# Designing an antibody against a Nocardia carrier domain-containing protein

The target is a carrier domain-containing protein from Nocardia, or possibly one domain of it: MNRAEVVAEIFALIKRFLPEYEGGNDESISFTAAGVDSLTTVDLIVASESKFGVEIPDTELPKLTTVSDLADYVMQHESDESGAA

The starting antibody Fv, with its heavy chain (HC) and light chain (LC) each numbered sequentially: VH: EVQLVQSGAEVKKPGESLRISCKGSGYTFSRYFIEWVRQMPGKGLEWMGDIQPRFSIINYSPSFQGHVTISADKSISTAYLQWSSLKASDTAMYYCARDLTAGRGPFGYWGQGTLVTVSS VL: DIVMTQTPLSLPVTPGEPASISCKSSQSLFYGFFDKDLLTWYLQKPGQSPQLLIYWASNRFSGVPDRFSGSGSGTDFTLKISRVEAEDVGVYYCQNGLRNPYTFGQGTKLEIK

Modelled complex:
């Protein structure tokens, strides 16, 4: 996947279970500012690990506060592991 | 196999502190929510709160917010439920449970329970 | 809070006959992220911890006999046992899995008459 596709997929995940999502397509807005609560953030990270075939270490989790942060992590660590399903 | 082993039964007096434990094994402890559920004698199940150790996220039922503290120690795969000052109404069976899935999920695996008796 | 209402609260059953338990939630349990209703059923056998039976309204947990089935959506859910066996006695709970607090129903005590 290219970065634009990764960003689009992350927003699709967010919008799917947050129909009231107010962040638009601005990848720089923090999850908290966009109304993504702590439980929803867990769901998003777990779903992203599965979808993109990445594993996010505990030391990286505090750094991933925006869609942009998450997309950048995915681009740096992506694999084809998720495609095996 | 996934196992949750809880600390033993407790007999306490009102006003005393208490911490009970739930040790997980057979899986990567930090990746799953641990849930705490109260069952008062002869009553149904009440969700108290949970912790996701990987994210350091703790959620409380409004009925238990400020009355108990939930925590975990990832280095020993153990979650805790604690009271700073027990009341007689805290007499109950306390269960821990692990969510079935890494994100939110049903309570797939249950500990054996810890009976806490608080009496004057 | 989402209120979970079970009926009946007591369910005497003759062995070999079917049983049905209703669970109604005060709000929809649909979770768009999973595209599922986050309704869970548990059985607590006498003297035991609760055990998972059905999740996402209709998914049978591993090892649960196929005589147990769940159905329903939105706010109305049903647990069915096609042929009750003696080992099925205990208290059945439904639970809201959608939002804090993750409330349980009052329980349905199934017993052999």
């Amino acid at each position: 996947m290219n970065r634009a596709e990764v960003v689009a997929e992350i927003f699709a995940l967010i919008k799917r279970f947050l129909p009231e999502y107010e962040g638009g397509n601005d990848e720089s807005i923090s999850f908290t500012a966009a109304g993504v609560d702590s439980l929803t953030t867990v769901d998003l990270i777990v779903a992203s690990e599965s979808k993109f075939g990445v594993e996010i270490p505990d030391t990286e989790l505090p750094k991933l506060t925006t869609v942009s942060d998450l997309a950048d992590y995915v681009m740096q660590h992506e694999s084809d592991e998720s495609g095996a399903a | 196999e996934v196992q949750l082993v809880q600390s033993g039964a407790e007999v306490k007096k009102p006003g005393e502190s208490l911490r009970i434990s739930c040790k997980g094994s057979g899986y990567t402890f930090s990746r799953y929510f641990i849930e705490w559920v109260r069952q008062m004698p002869g009553k149904g199940l009440e969700w108290m709160g949970d912790i996701q150790p990987r994210f350091s996220i703790i959620n409380y039922s409004p009925s238990f917010q400020g009355h108990v503290t939930i925590s975990a120690d990832k280095s020993i795969s153990t979650a805790y439920l604690q009271w700073s000052s027990l009341k007689a109404s805290d007499t109950a069976m306390y269960y821990c449970a692990r969510d079935l899935t890494a994100g939110r999920g049903p309570f797939g695996y249950w500990g054996q329970g810890t009976l806490v008796t608080v009496s004057s | 809070d989402i209120v979970m209402t079970q009926t009946p609260l007591s369910l005497p059953v003759t062995p070999g006959e079917p049983a049905s338990i209703s669970c109604k939630s005060s709000q929809s349990l649909f979770y768009g992220f999973f595209d599922k209703d986050l309704l869970t059923w548990y059985l607590q056998k006498p003297g035991q911890s609760p055990q998972l039976l059905i999740y996402w309204a209709s998914n049978r947990f591993s090892g649960v006999p196929d005589r147990f089935s769940g159905s329903g959506s939105g706010t109305d859910f049903t647990l069915k046992i096609s042929r009750v066996e003696a080992e099925d006695v205990g208290v059945y709970y439904c639970q809201n899995g959608l939002r804090n607090p993750y409330t349980f129903g009052q329980g349905t005590k199934l017993e052999i008459k």

Every structure and binding effect described here is predicted by computation, not measured.

## Trial 1

HC Arg104 rests against target Leu39 and holds target Asp43 through a salt bridge and a backbone hydrogen bond. What does R104F do?

Prediction: The modelled interaction gets much weaker, and the starting design remains the current lead. No reliable binding arrangement emerges, probably because phenylalanine cannot pair with the aspartate's negative charge.

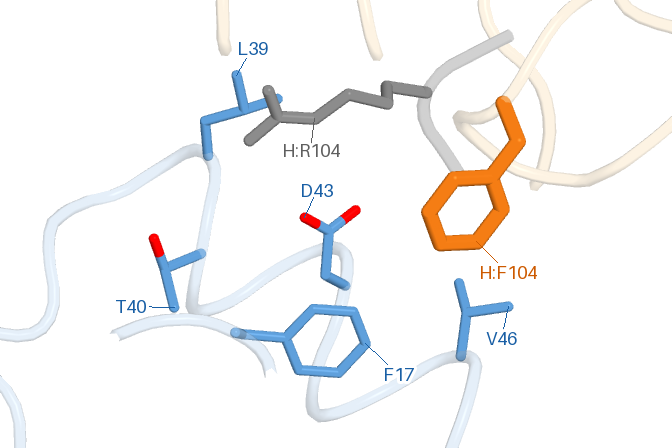
HC R104F near target Leu39 and Asp43, with the old side chain gray, the new one orange and target residues blue. These views use one predicted model apiece and draw its polar contacts as dashes; the discussion ignores those that don't recur across predictions.

## Trial 2

LC Phe33 touches target Leu13, Phe17, Asp43 and Ala47, and its backbone hydrogen-bonds to target Arg16. How does F33L fare?

Prediction: Computed binding is about the same, so the current lead stays. Leucine keeps every contact except Ala47, suggesting that the aromatic ring is dispensable.

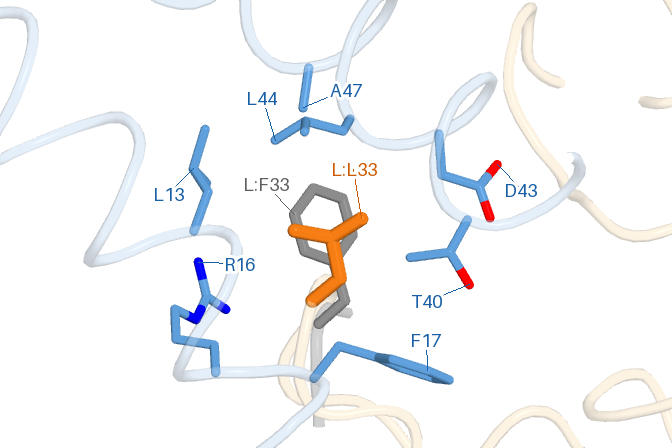
LC F33L with target Leu13, Arg16, Phe17, Asp43 and Ala47.

## Trial 3

LC Tyr31 lies against target Phe17 and hydrogen-bonds to target Asp43. What follows from Y31D?

Prediction: A large predicted loss follows, with no dependable model of the complex. Aspartate removes the ring and likely brings a repelling charge toward Asp43.

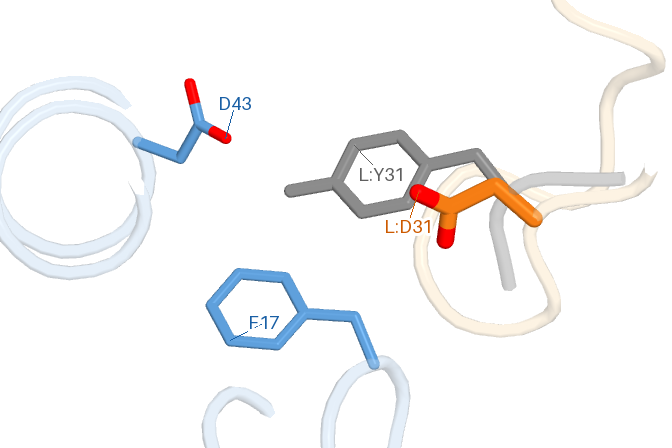
LC Y31D laid onto the earlier design's pose, beside target Phe17 and Asp43.

## Trial 4

What if the same LC tyrosine, partner to target Phe17 and Asp43, undergoes Y31L instead?

Prediction: This variant is a poorer predicted binder, and its placement is uncertain. Leucine is hydrophobic but lacks the ring and hydroxyl that seem to suit these two partners.

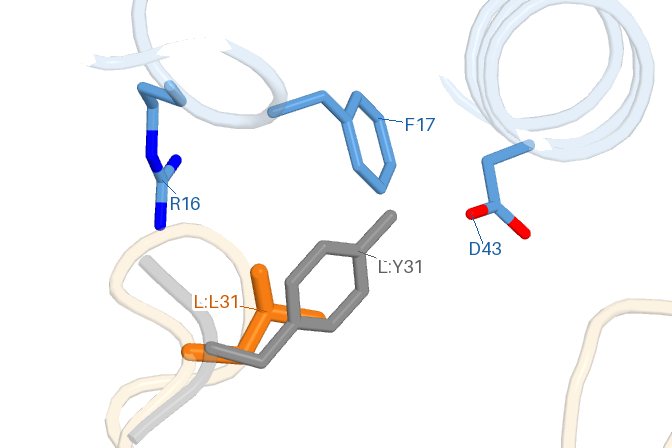
LC Y31L with target Arg16, Phe17 and Asp43.

## Trial 5

LC Asp35 only grazes target Arg16. What is the effect of D35L?

Prediction: The change is computed to be unfavorable, and the binding geometry is unresolved. So faint a contact explains little, though aspartate may attract the arginine from a distance or support its own loop.

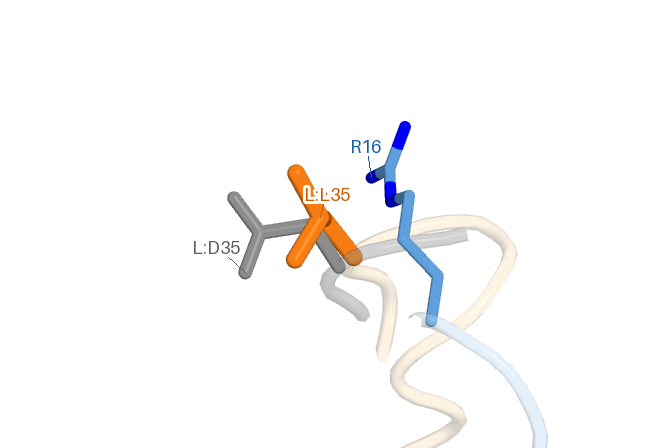
LC D35L beside target Arg16.

## Trial 6

HC Arg104 meets target Leu39 and pairs with target Asp43. How does histidine compare, in R104H?

Prediction: It is predicted to destabilize the complex greatly, leaving no trustworthy pose. Histidine is shorter and mostly neutral, so like phenylalanine it probably cannot supply the salt bridge.

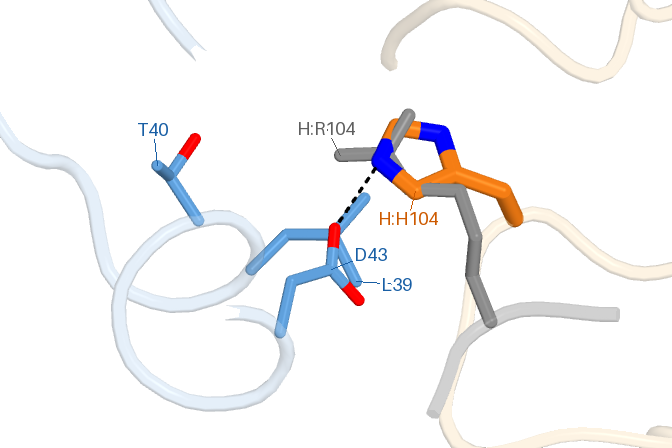
HC R104H with target Leu39, Thr40 and Asp43.

## Trial 7

HC Ile57, in CDR-H2, sits against target Ser38. What happens with I57H?

Prediction: The result is a far poorer predicted binder that cannot be placed with confidence. A flat, polar ring may fit this spot less well than an aliphatic chain.

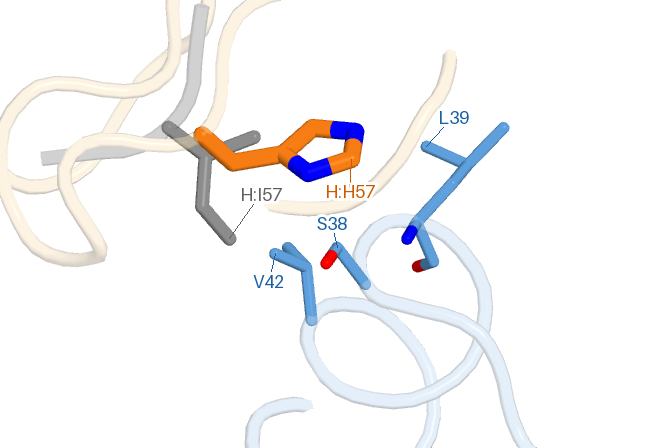
HC I57H with target Ser38, Leu39 and Val42.

## Trial 8

HC Pro106, in CDR-H3, makes no consistent contact with the target. What does P106A do?

Prediction: The predicted loss is large, and no settled pose emerges. Contacts do not explain this, but proline's rigidity may shape the loop that presents HC Arg104.

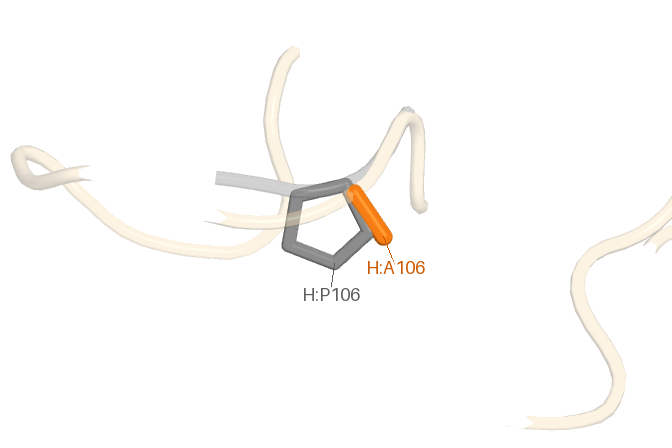
HC P106A laid onto the earlier design's pose, with no target residue close enough to draw.

## Trial 9

HC Phe55 nestles against target Val42, Ile45 and Leu61. How does F55I fare?

Prediction: It is computed to be strongly unfavorable, and the model offers no firm arrangement. Isoleucine, though hydrophobic, probably covers this nonpolar patch less fully than the broad ring.

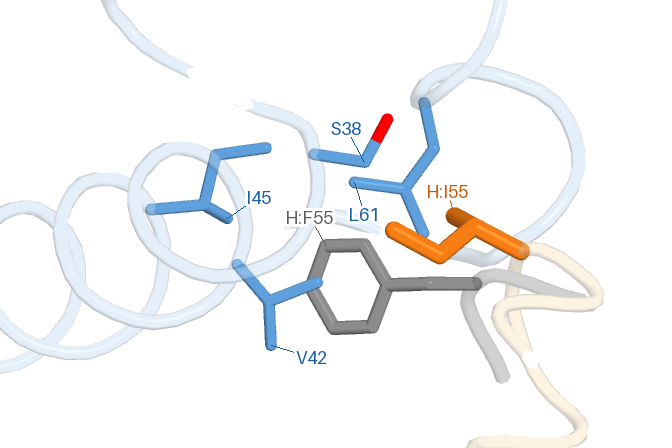
HC F55I with target Val42, Ile45 and Leu61.

## Trial 10

The LC Phe33 side chain contacts target Leu13, Phe17, Asp43 and Ala47. What happens when F33G removes it?

Prediction: The modelled interaction gets much stronger, and this variant becomes the current lead. Glycine keeps the backbone hydrogen bond to target Arg16, while LC Phe34 now meets target Phe17 and HC Ser30 hydrogen-bonds to target Asp58. Since leucine makes little difference here, glycine's small size or flexibility may be what lets the loop resettle.

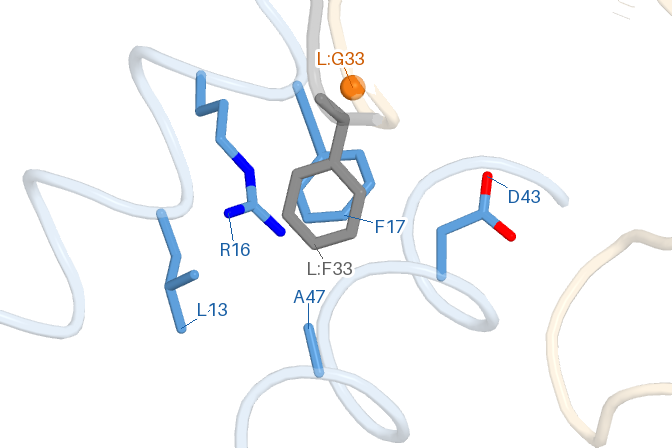
LC F33G with target Leu13, Arg16, Phe17, Asp43 and Ala47.

## Trial 11

HC Arg54 forms salt bridges with target Glu49 and Asp58, hydrogen-bonds to the backbone of target Ile56 and touches target Leu61. What comes of R54Y?

Prediction: It brings a large predicted loss against the current lead. Tyrosine hydrogen-bonds to the Asp58 backbone and lies against target Asp58, Leu61 and Pro62, which apparently cannot make up for the salt bridges.

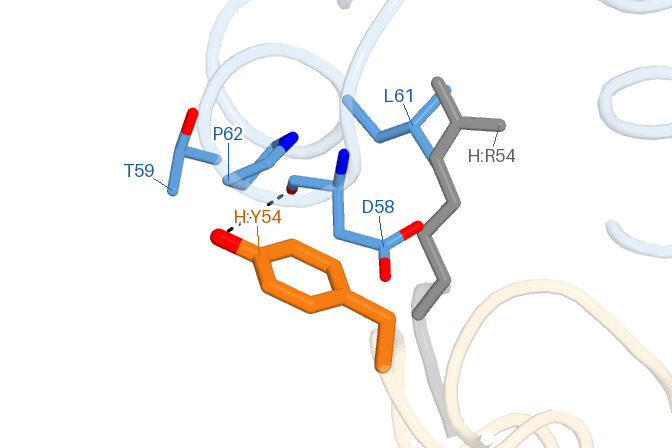
HC R54Y, with the old binder laid onto the new pose, near target Asp58, Leu61 and Pro62.

## Trial 12

What if HC Arg54, paired with target Glu49 and Asp58, becomes glutamine through R54Q?

Prediction: Modelled binding is far weaker, with no convincing pose. Glutamine can donate hydrogen bonds, so the missing feature is likely arginine's charge or reach.

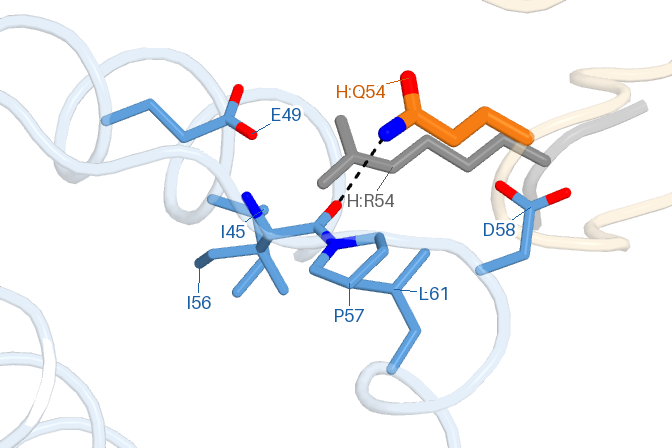
HC R54Q with target Glu49, Ile56, Asp58 and Leu61.

## Trial 13

HC Gly103, in CDR-H3, only brushes target Val42, Asp43 and Val46. What does G103A do?

Prediction: It is predicted to stabilize the complex and joins LC F33G in the current lead. Alanine settles against Asp43 and Val46. Its methyl group probably fills a small gap beside the target helix and may also steady the loop.

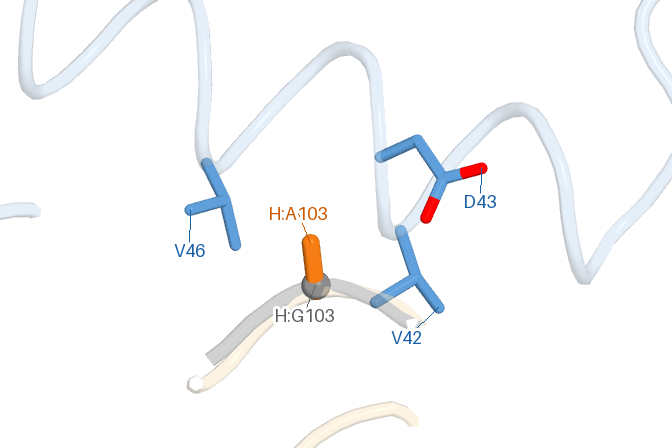
HC G103A with target Val42, Asp43 and Val46.

## Trial 14

HC Ile57 still touches target Ser38. How does its isomer compare, in I57L?

Prediction: This is a predicted gain, and the change enters the current lead. Leucine also touches Ser38, and HC Arg31 regains close contact with target Glu55. Moving the branch point may ease the fit, though the unchanged local contact does not show why.

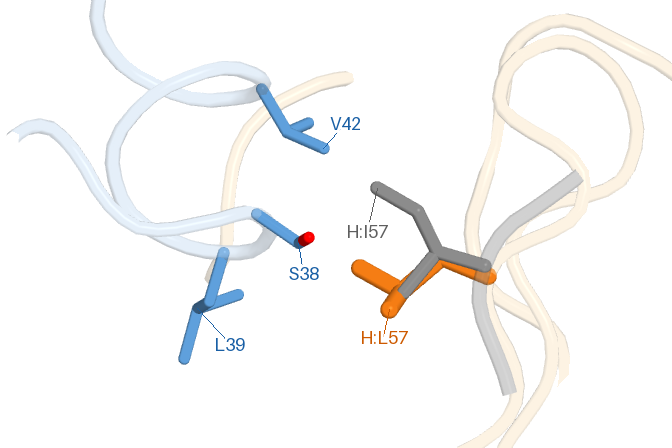
HC I57L with target Ser38, Leu39 and Val42.

## Trial 15

HC Arg54 now pairs with target Glu49, hydrogen-bonds to the backbone of target Ile56 and leans on target Asp58 and Leu61. What does R54Q do in this setting?

Prediction: The change is computed to be highly unfavorable. Glutamine retains only the Asp58 and Leu61 contacts, again pointing to charge and reach. HC Arg31 also loses its packing against target Glu55, and LC Gly33 its hydrogen bond to target Arg16.

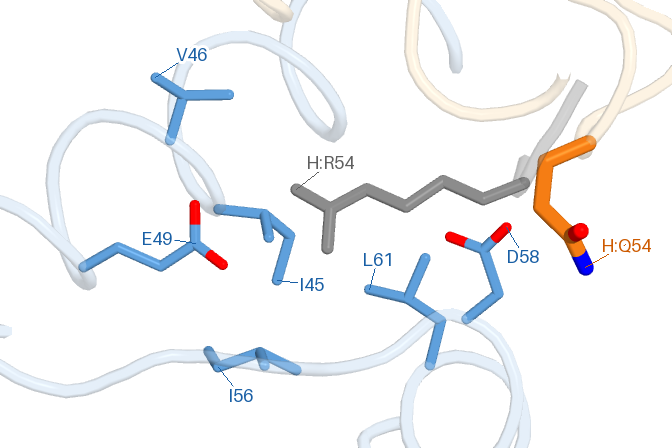
HC R54Q with target Glu49, Ile56, Asp58 and Leu61.

## Trial 16

HC Leu57 rests on target Ser38. What is the effect of L57H?

Prediction: The modelled interaction gets weaker, although histidine keeps that contact, adds a hydrogen bond to Ser38 and reaches target Leu39. Taking a polar ring out of water may cost more than these contacts return, consistent with I57H.

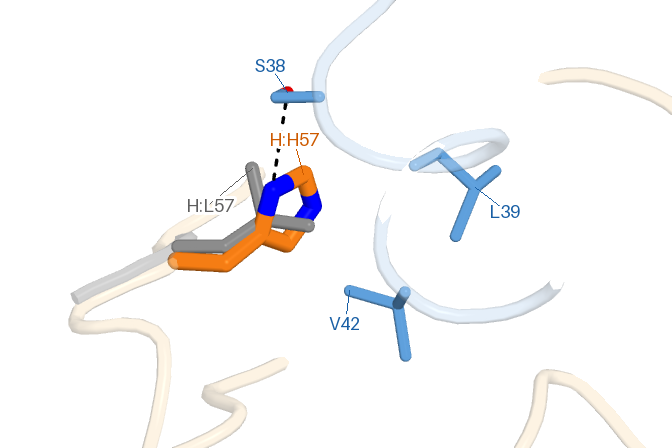
HC L57H with target Ser38, Leu39 and Val42.

## Trial 17

HC Ser30, in CDR-H1, hydrogen-bonds to target Asp58. How does S30T fare?

Prediction: It makes a poorer predicted binder. The hydrogen bond survives and HC Arg54 regains its salt bridge with Asp58, but HC Ala103 no longer presses on target Asp43. The extra methyl may shift the fit, though these mixed effects leave the cause unclear.

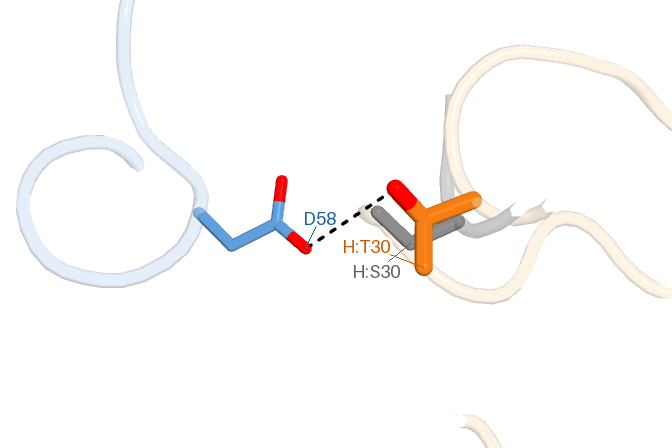
HC S30T beside target Asp58.

## Trial 18

HC Phe55 covers target Val42, Ile45 and Leu61. What follows from F55V?

Prediction: The predicted loss is large. Valine only skims Val42 and Leu61, and HC Phe33 loses its contact with Val42, although HC Arg54 regains its salt bridge with target Asp58. As with isoleucine, the side chain seems too small for the patch.

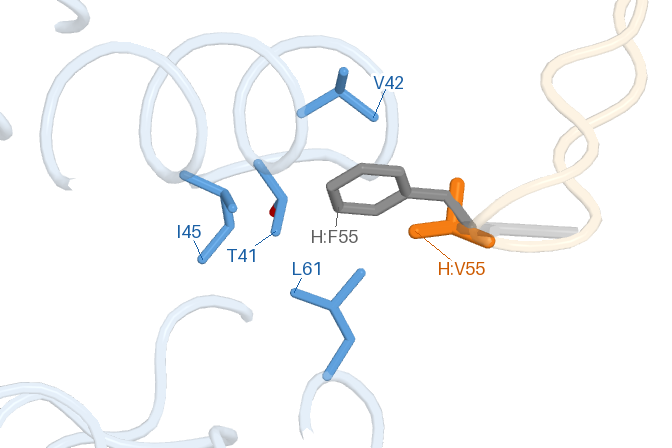
HC F55V with target Val42, Ile45 and Leu61.

## The final design

The best design carries LC F33G, HC G103A and HC I57L, and is a far better predicted binder than the start, with a confidently modelled interface.

Its sequence: VH: EVQLVQSGAEVKKPGESLRISCKGSGYTFSRYFIEWVRQMPGKGLEWMGDIQPRFSLINYSPSFQGHVTISADKSISTAYLQWSSLKASDTAMYYCARDLTAARGPFGYWGQGTLVTVSS VL: DIVMTQTPLSLPVTPGEPASISCKSSQSLFYGGFDKDLLTWYLQKPGQSPQLLIYWASNRFSGVPDRFSGSGSGTDFTLKISRVEAEDVGVYYCQNGLRNPYTFGQGTKLEIK

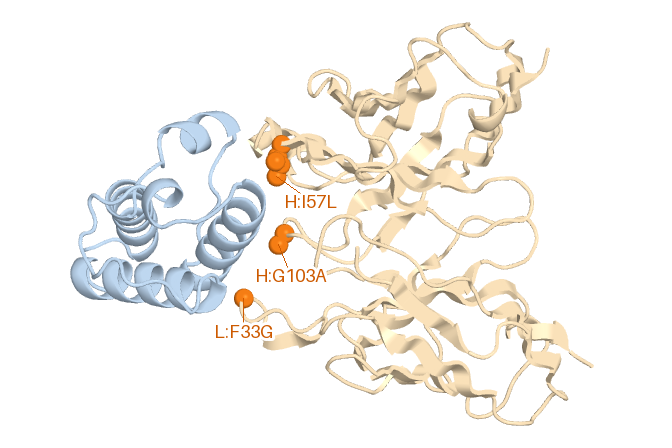
The whole final complex, with the target pale blue, the binder pale orange and side chains that differ from the start as orange spheres.

## What this target wants from a binder

The predictions favor long, positive side chains facing the target's acidic residues: HC Arg104 at target Asp43 and HC Arg54 at target Glu49. HC Arg31 and HC Lys74 also form salt bridges, though neither is tested. Aromatic rings are favored at HC Phe55, over target Val42, Ile45 and Leu61, and at LC Tyr31, which meets both target Phe17 and Asp43.

Around these anchors, the predictions prefer glycine at LC 33, alanine at HC 103, leucine at HC 57 and serine at HC 30. They also favor keeping HC Pro106 and LC Asp35, despite little or no direct contact.

They argue against neutral replacements for HC Arg54 or Arg104, smaller side chains in place of the two anchoring rings, and histidine at HC 57, even where it adds contacts.